The target is PTS sugar transporter subunit IIB from Erysipelotrichales.

Target sequence: MNVLLVCYAGMSTSIMMKKMEEYAKTKDIELNINAVPLSELPQFVDENSSIVILGPQIRFSAKEVEKTLEGKIPYMVIETRDYGMMRGDLVLEQAIKKIESFHA

Starting antibody Fv, with heavy (HC) and light (LC) chains each numbered sequentially: VH: EVQLVQSGAEVKKPGESLKISCKGSGYTFAFSFYGWVRQMPGKGLEWMGIIFPFDNFIRYSPSFQGQVTISADKSITTAYLQWSSLKASDTAMYYCARTFEDDFGITLHWGQGTLVTVSS VL: DIVMTQTPLSSPVTLGQPASISCRSSQSLLNRGGKNWLYWLQQRPGQPPRLLIYEATNRASGVPDRFSGSGAGTDFTLKISRVEAEDVGVYYCMQDDSSPFTFGGGTKVEIK

Predicted complex (target, then binder):
């Protein structure tokens, strides 16, 4: 499962990634997660990307993300509560559901 | 009951500085977007900018970029709107607005407003 | 900037009769999840704005069911099925799909 995480601030991004990785281990999920700036998303996303996950602040640029993904890769926006509380478990569960519904 | 409490009305002269406040509550202060909205006398609503206090994400409307400063202090759960030099055209009502999203949907709460009057 | 255009500017209504307010956006407010980032706000005389509808169709907590929102993309409607005296005020549509966030010009609802 290859995840691209697009967030505003590096420290909160790093903590969120660790929380998601910890949860993935408890569920035996192979997780490869990379954080990228929004401006670099076109360079990092490819056919092997499973999902793009956006921080709450990036929601206001979601139309730019949609243009980059061209409907080939799903994306989601983290809720403000889950982002602030670093609920990597809830974020990863929502990501799995989004990937499944995209391919259904 | 959650409420946004804004600082009181202000009467100022052109050229003076001003900082008005919006007191949020609870531990979710940092995890909400706080916007500032201007309403000139007898006019509609204008978005000025927004802050996400958790990581100090700030975005201004182009019309207000460089005209005001938006900030927050998480330790006292307060958002701020600030002018370095007021103009008579800054006379208006100023609202803060809080957006918070969870499993149950979106909430958008408004402060009571701060009337700012700038006159010679 | 997304321009939000409201009609009518004024809506005088007889008590108990319906009112309908239109909002058009210069760009689609529909996103990837099928959500329209469109809000309806009510501002009673002398009061701050109040959220009525979010995501074009969802009533906020505590909002009476005589208020309903409809539409998608660029065309949105707020309906009041039976206008009451407390519904007097100015109604605004607002978008937060894209920065800068923008409001419609407002529709004044009043009793005739």

All structures and binding outcomes described here are computed predictions, not measurements.

## Variant 1: HC Asp102

HC aspartate 102, which rests against target Arg81, is changed to asparagine. The predicted affinity roughly equals that of the starting design, which remains the baseline. Asn102 makes no steady contact, and HC Phe100 also loses Arg81, suggesting that neither contact contributes much.

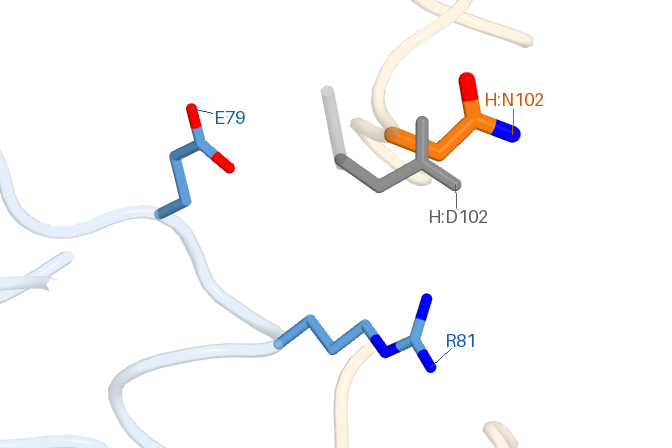
HC aspartate 102 to asparagine near target Glu79 and Arg81, with the old side chain gray, the new one orange and target residues blue. Throughout, dashed lines are the polar contacts of just the one model drawn; a bond that most other predictions lack is treated as absent in the text.

## Variant 2: LC Asp97

LC aspartate 97, which forms a salt bridge with target Lys63, is changed to lysine. The replacement brings a large decline in predicted binding. No reliable bound structure emerges, plausibly because an attractive pair becomes two positive charges.

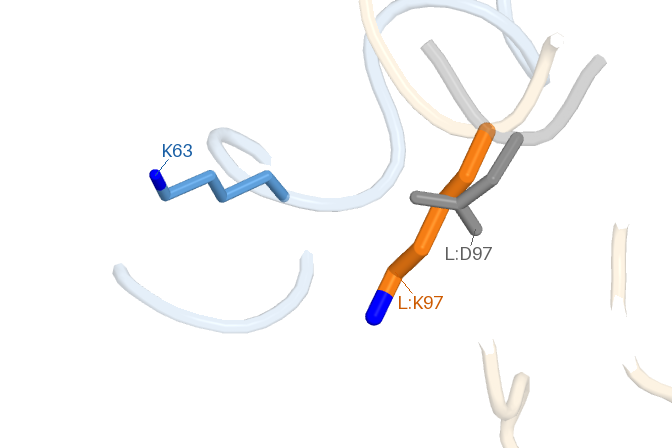
LC aspartate 97 to lysine, beside target Lys63.

## Variant 3: LC Asp97

The same partner of target Lys63, LC aspartate 97, is changed to valine. As modeled, this appears to impair binding severely, and the antibody cannot be placed confidently. Since a neutral residue also fares badly, losing the salt bridge may suffice to explain both results.

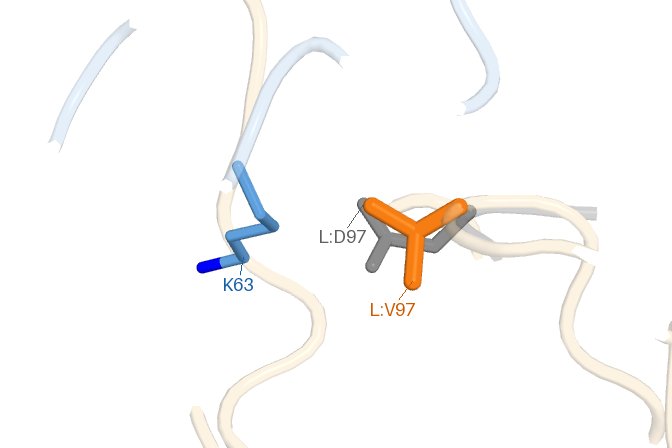
LC aspartate 97 to valine, beside target Lys63.

## Variant 4: LC Phe101

LC phenylalanine 101, which lies against target Phe60, is changed to valine. Against the baseline, predicted binding is far weaker. The bound arrangement is uncertain, but valine is probably too short to replace the contact between aromatic rings.

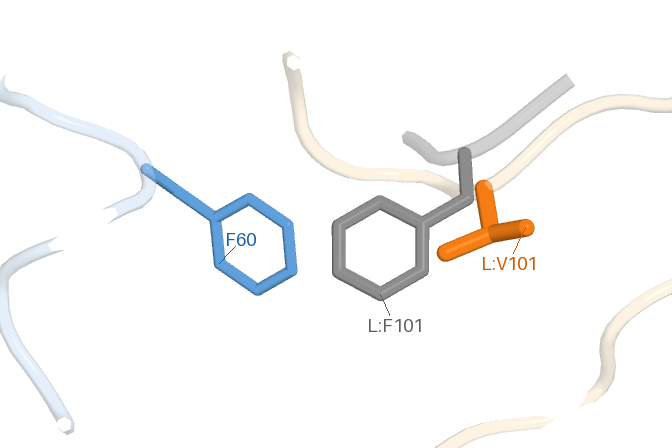
LC phenylalanine 101 to valine, beside target Phe60.

## Variant 5: HC Phe33

HC phenylalanine 33, in contact with target Pro56, Gln57, Phe60 and Thr80, is changed to isoleucine. The predicted affinity trails far behind that of the baseline. No dependable complex results, perhaps because a smaller, branched side chain cannot span the surface that the flat ring covers.

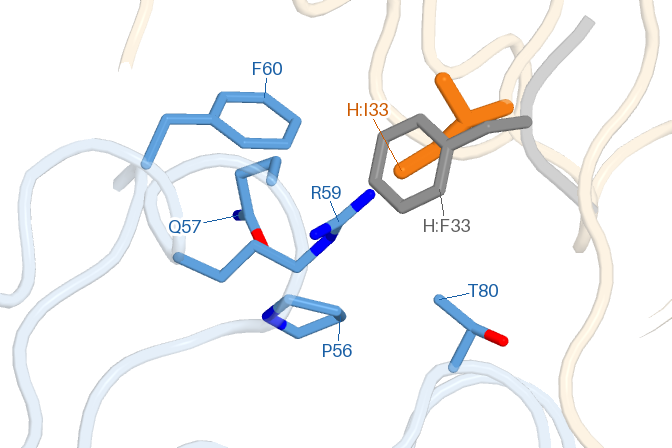
HC phenylalanine 33 to isoleucine, among target Pro56, Gln57, Arg59, Phe60 and Thr80.

## Variant 6: HC Asp55

HC aspartate 55, which touches target Tyr8 and Ala9 and hydrogen-bonds to Gln57, is changed to tyrosine. Introducing it produces a steep fall in predicted binding. The binding geometry is unresolved, though the bulky ring may crowd a site suited to a short polar group.

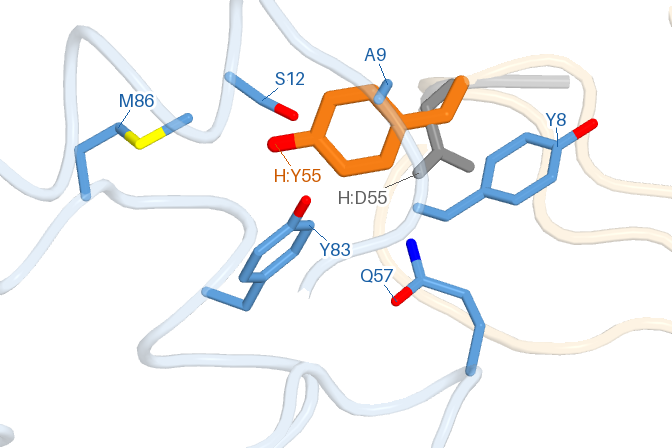
HC aspartate 55 to tyrosine, overlaid on the baseline pose near target Tyr8, Ala9 and Gln57.

## Variant 7: HC Phe31

HC phenylalanine 31 is changed to histidine. The phenylalanine contacts target Gly84 and Met85, and its backbone hydrogen-bonds to Thr80. In the model, the replacement appears to impair binding. His31 keeps Thr80 and Gly84 but loses Met85, whose nonpolar side chain likely prefers the more hydrophobic ring.

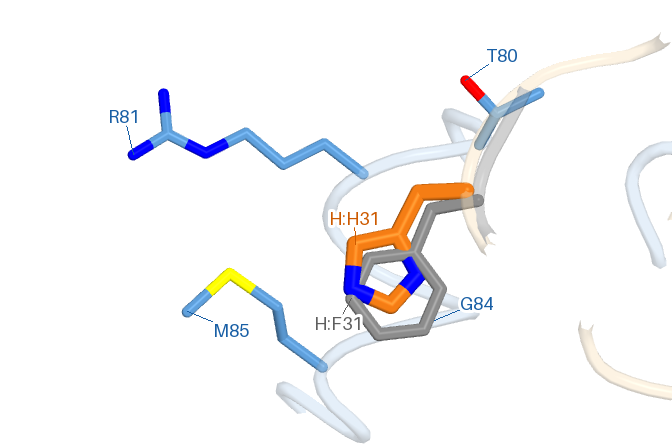
HC phenylalanine 31 to histidine, near target Thr80, Gly84 and Met85.

## Variant 8: HC Asp102, LC Trp37 and LC Phe101

This variant combines HC aspartate 102 to glutamate, LC tryptophan 37 to arginine and LC phenylalanine 101 to leucine. The original residues contact target Arg81, Arg59 and Phe60, respectively. Relative to the baseline, predicted binding is much weaker, with no trustworthy pose. Repulsion from Arg59 and lost aromatic contacts are plausible causes, but neither is isolated.

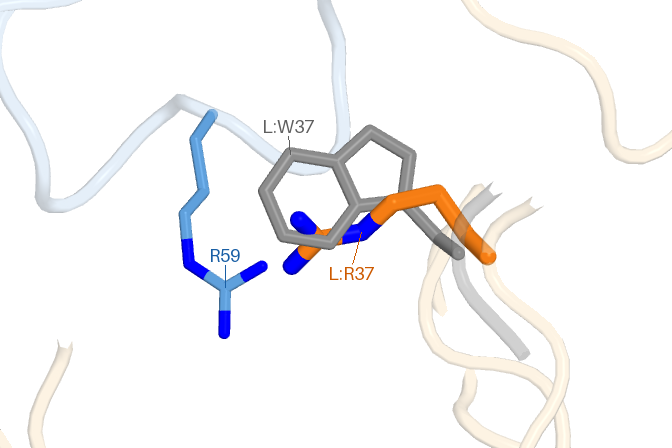
LC tryptophan 37 to arginine, beside target Arg59.

## Variant 9: LC Gly33

LC glycine 33, which has no consistent target contact, is changed to leucine. The predicted affinity exceeds that of the baseline, and the replacement is carried forward. Leu33 reaches target Tyr75, probably burying nonpolar surface that glycine leaves exposed.

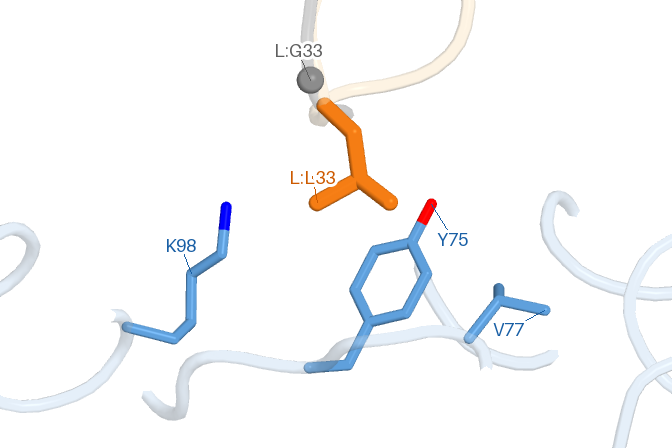
LC glycine 33 to leucine, near target Tyr75, Val77 and Lys98.

## Variant 10: LC Leu29, Trp37 and Asp96

The LC replacements are leucine 29 to aspartate, tryptophan 37 to glutamine and aspartate 96 to tyrosine. Leu29 grazes target Lys63, Trp37 lies against target Arg59, and Asp96 holds that arginine through a salt bridge and a backbone hydrogen bond. Together, the replacements bring a decline in predicted binding.

Asp29 still grazes Lys63, Gln37 disengages, and Tyr96 meets target Phe60 instead. Contacts shift elsewhere too, with HC Phe31 and Phe33 losing target Thr80. Releasing Arg59 is a likely cost, although the effects cannot be separated.

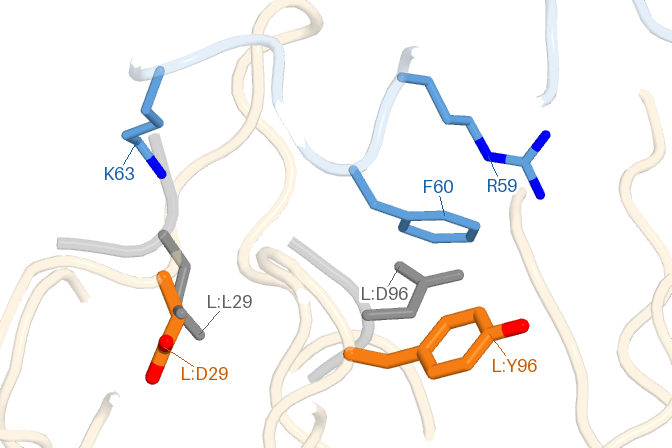
LC aspartate 96 to tyrosine and leucine 29 to aspartate, near target Arg59, Phe60 and Lys63.

## Variant 11: LC Asn31

LC asparagine 31, in marginal contact with target Lys63, Glu66 and Tyr75, is changed to threonine. As modeled, this appears to enhance binding, and the variant becomes the baseline. Thr31 adds only a faint contact with target Ala62, while HC Phe57 loses target Phe60, so the contacts do not explain the gain.

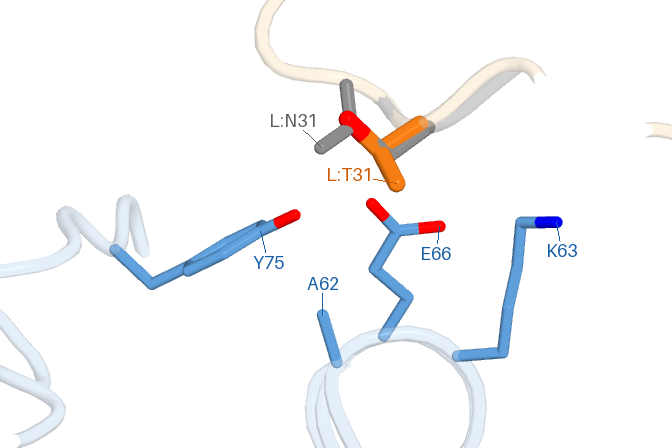
LC asparagine 31 to threonine, near target Ala62, Lys63, Glu66 and Tyr75.

## Variant 12: LC Arg32, Leu33 and Asp96

The LC replacements are arginine 32 to tyrosine, leucine 33 to glutamine and aspartate 96 to valine. The original residues engage target Glu66, Tyr75 and Arg59, respectively. Compared with the baseline, predicted binding is weaker.

Tyr32 keeps Glu66 and adds target Gly71, while Gln33 keeps Tyr75 and hydrogen-bonds to its backbone. Val96 retains the backbone bond to Arg59 but loses the salt bridge, and HC Phe54 loses target Ser12. The missing bridge, shared with variant 10, is a plausible but unproven cause.

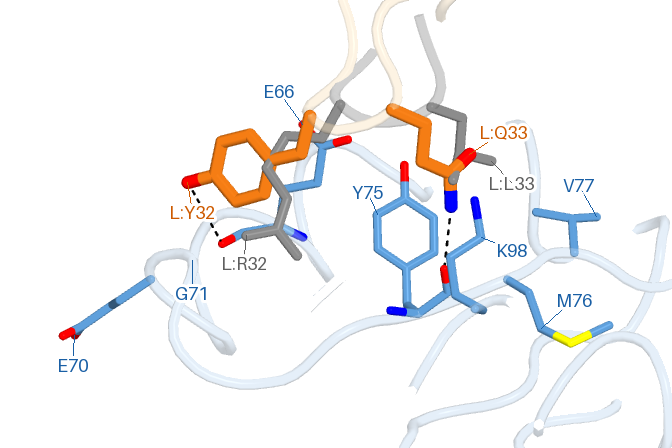
LC arginine 32 to tyrosine and leucine 33 to glutamine, near target Glu66, Gly71 and Tyr75.

## Variant 13: LC Arg32

LC arginine 32, which leans on target Glu66 and hydrogen-bonds to it through the backbone, is changed to histidine. The predicted affinity about matches that of the baseline, so arginine stays. His32 preserves both contacts, suggesting that they need no positive charge.

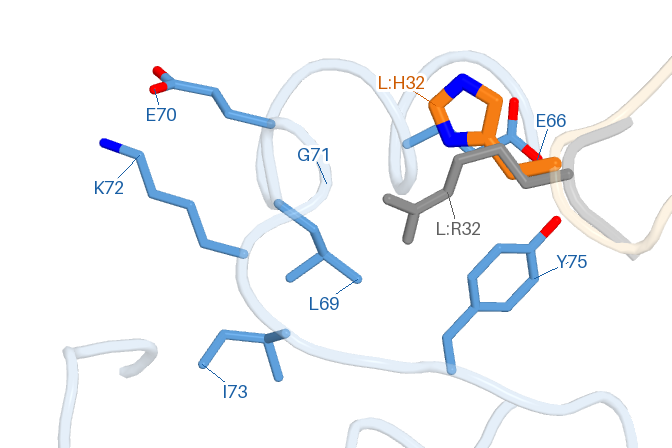
LC arginine 32 to histidine, near target Glu66, Gly71 and Tyr75.

## Variant 14: HC Glu101, HC Phe104 and LC Ser99

This variant combines HC glutamate 101 to asparagine, HC phenylalanine 104 to aspartate and LC serine 99 to leucine. The Glu101 backbone hydrogen-bonds to target Thr80 and Arg81, Phe104 has no stable contact, and Ser99 brushes target Phe60. Introducing all three improves predicted binding, and they enter the baseline.

Asn101 keeps the backbone bonds, adds hydrogen bonds to Thr80 and touches target Glu79. Leu99 settles against Phe60, while Asp104 remains unengaged. Both a closer polar fit and added hydrophobic contact could contribute.

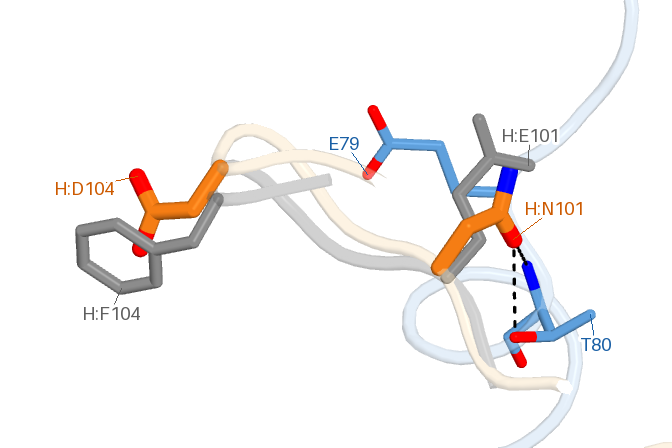
HC glutamate 101 to asparagine and phenylalanine 104 to aspartate, with target Glu79 and Thr80.

## Variant 15: LC Arg32

LC arginine 32, still engaging target Glu66, is changed to leucine. In the model, this appears to leave binding essentially unaffected, and the baseline stands. Leu32 keeps both the close contact and the hydrogen bond, consistent with a role resting mainly on the backbone.

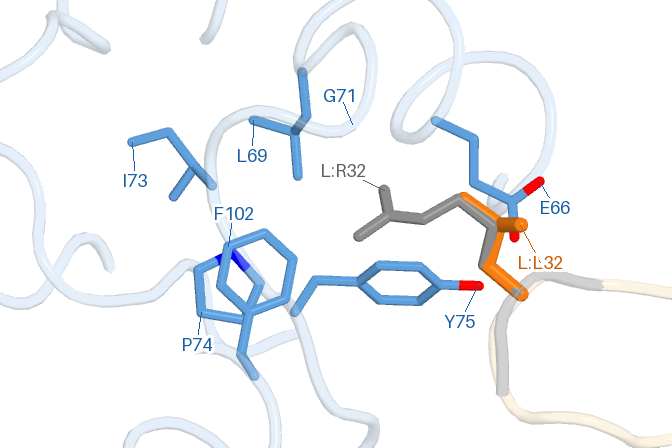
LC arginine 32 to leucine, near target Glu66, Leu69 and Tyr75.

## Variant 16: HC Ile50, Asp55 and Phe100

The HC replacements are isoleucine 50 to leucine, aspartate 55 to asparagine and phenylalanine 100 to leucine. Ile50 skims target Phe60, Asp55 engages target Tyr8, Ala9 and Gln57, and Phe100 rests on target Arg81. Against the baseline, predicted binding is weaker.

Leu50 meets Phe60 more fully, and Asn55 trades Ala9 for a hydrogen bond to target Tyr83. Leu100 only grazes target Thr80, HC Asn101 loses its side-chain bonds to Thr80, and HC Asp102 loses Arg81. Loosening of this loop may contribute, but no single replacement can be blamed.

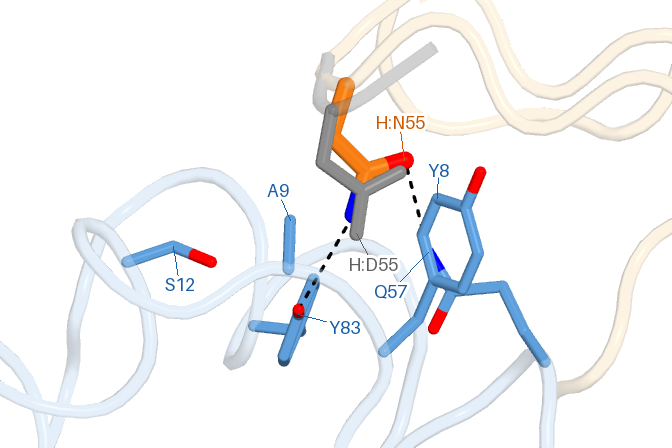
HC aspartate 55 to asparagine, near target Tyr8, Ala9, Gln57 and Tyr83.

## Variant 17: HC Phe54, Thr99 and Asn101

The HC replacements are phenylalanine 54 to leucine, threonine 99 to arginine and asparagine 101 to glutamate. Phe54 covers target Tyr83, Gly84 and Met86, Thr99 has no steady partner, and Asn101 engages target Glu79, Thr80 and Arg81. The predicted affinity roughly equals that of the baseline, which is retained.

Leu54 keeps only Tyr83, Arg99 approaches the like-charged target Arg59, and Glu101 makes only faint contacts. These apparently unfavorable changes do not account for the neutral outcome.

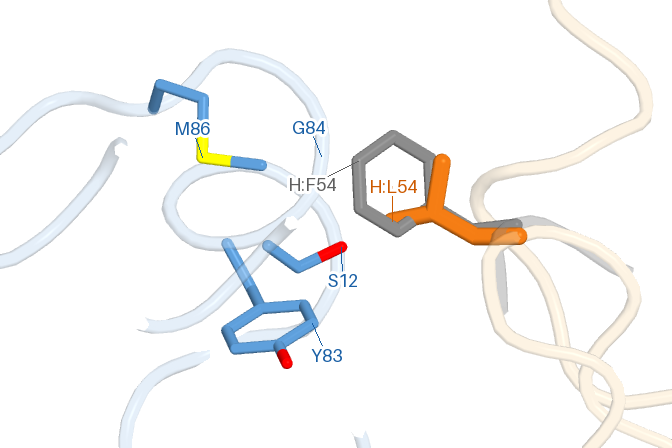
HC phenylalanine 54 to leucine, near target Ser12, Tyr83, Gly84 and Met86.

## Variant 18: LC Arg32

LC arginine 32, the partner of target Glu66, is changed to aspartate. Reversing the charge brings no clear shift in predicted binding, and arginine is kept. Asp32 preserves both contacts despite the like charges, again pointing to the backbone. HC Asn101 loses its side-chain bonds to target Thr80 and HC Asp102 loses target Arg81, so those losses alone probably do not explain variant 16.

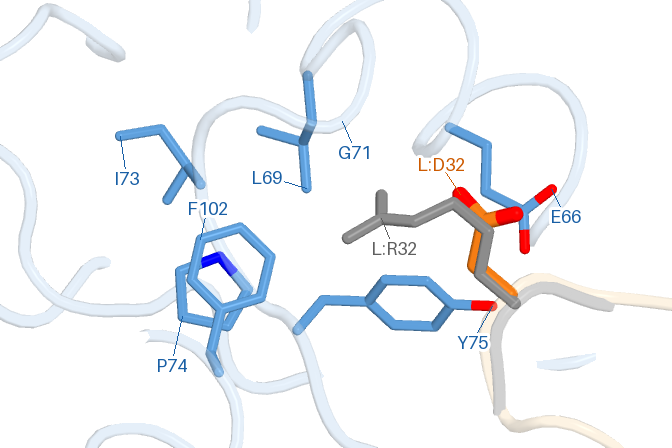
LC arginine 32 to aspartate, near target Glu66, Leu69 and Tyr75.

## What the predictions favor

The best design is variant 14, predicted to bind far more strongly than the start. It carries HC Asn101 and Asp104 together with LC Thr31, Leu33 and Leu99.

Final sequence: VH: EVQLVQSGAEVKKPGESLKISCKGSGYTFAFSFYGWVRQMPGKGLEWMGIIFPFDNFIRYSPSFQGQVTISADKSITTAYLQWSSLKASDTAMYYCARTFNDDDGITLHWGQGTLVTVSS VL: DIVMTQTPLSSPVTLGQPASISCRSSQSLLTRLGKNWLYWLQQRPGQPPRLLIYEATNRASGVPDRFSGSGAGTDFTLKISRVEAEDVGVYYCMQDDSLPFTFGGGTKVEIK

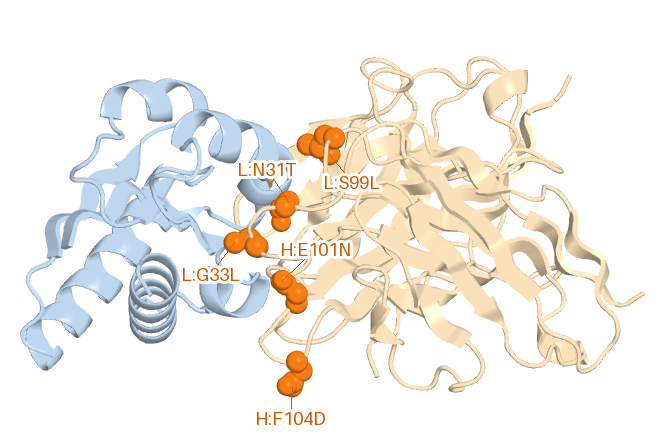
The final complex, with the target pale blue, the binder pale orange and side chains that differ from the start as orange spheres.

The predictions favor aromatic rings at HC 33 and LC 101 around target Phe60, and a hydrophobic ring at HC 31 against target Met85. They also favor aspartate at LC 97 opposite target Lys63, and a short polar residue such as aspartate at HC 55 beside target Gln57. Leucine at LC 33 extends the interface to target Tyr75, and threonine at LC 31 helps for reasons that remain unclear.

Support for LC Trp37 and Asp96 around target Arg59, and for HC Phe100, HC Asn101 and LC Leu99, is less direct because it comes from combined replacements. LC 32 tolerates varied side chains, and HC 102 accepts asparagine. The changes most clearly disfavored are shrinking the rings around target Phe60, removing the acid at LC 97 and placing a bulky ring at HC 55.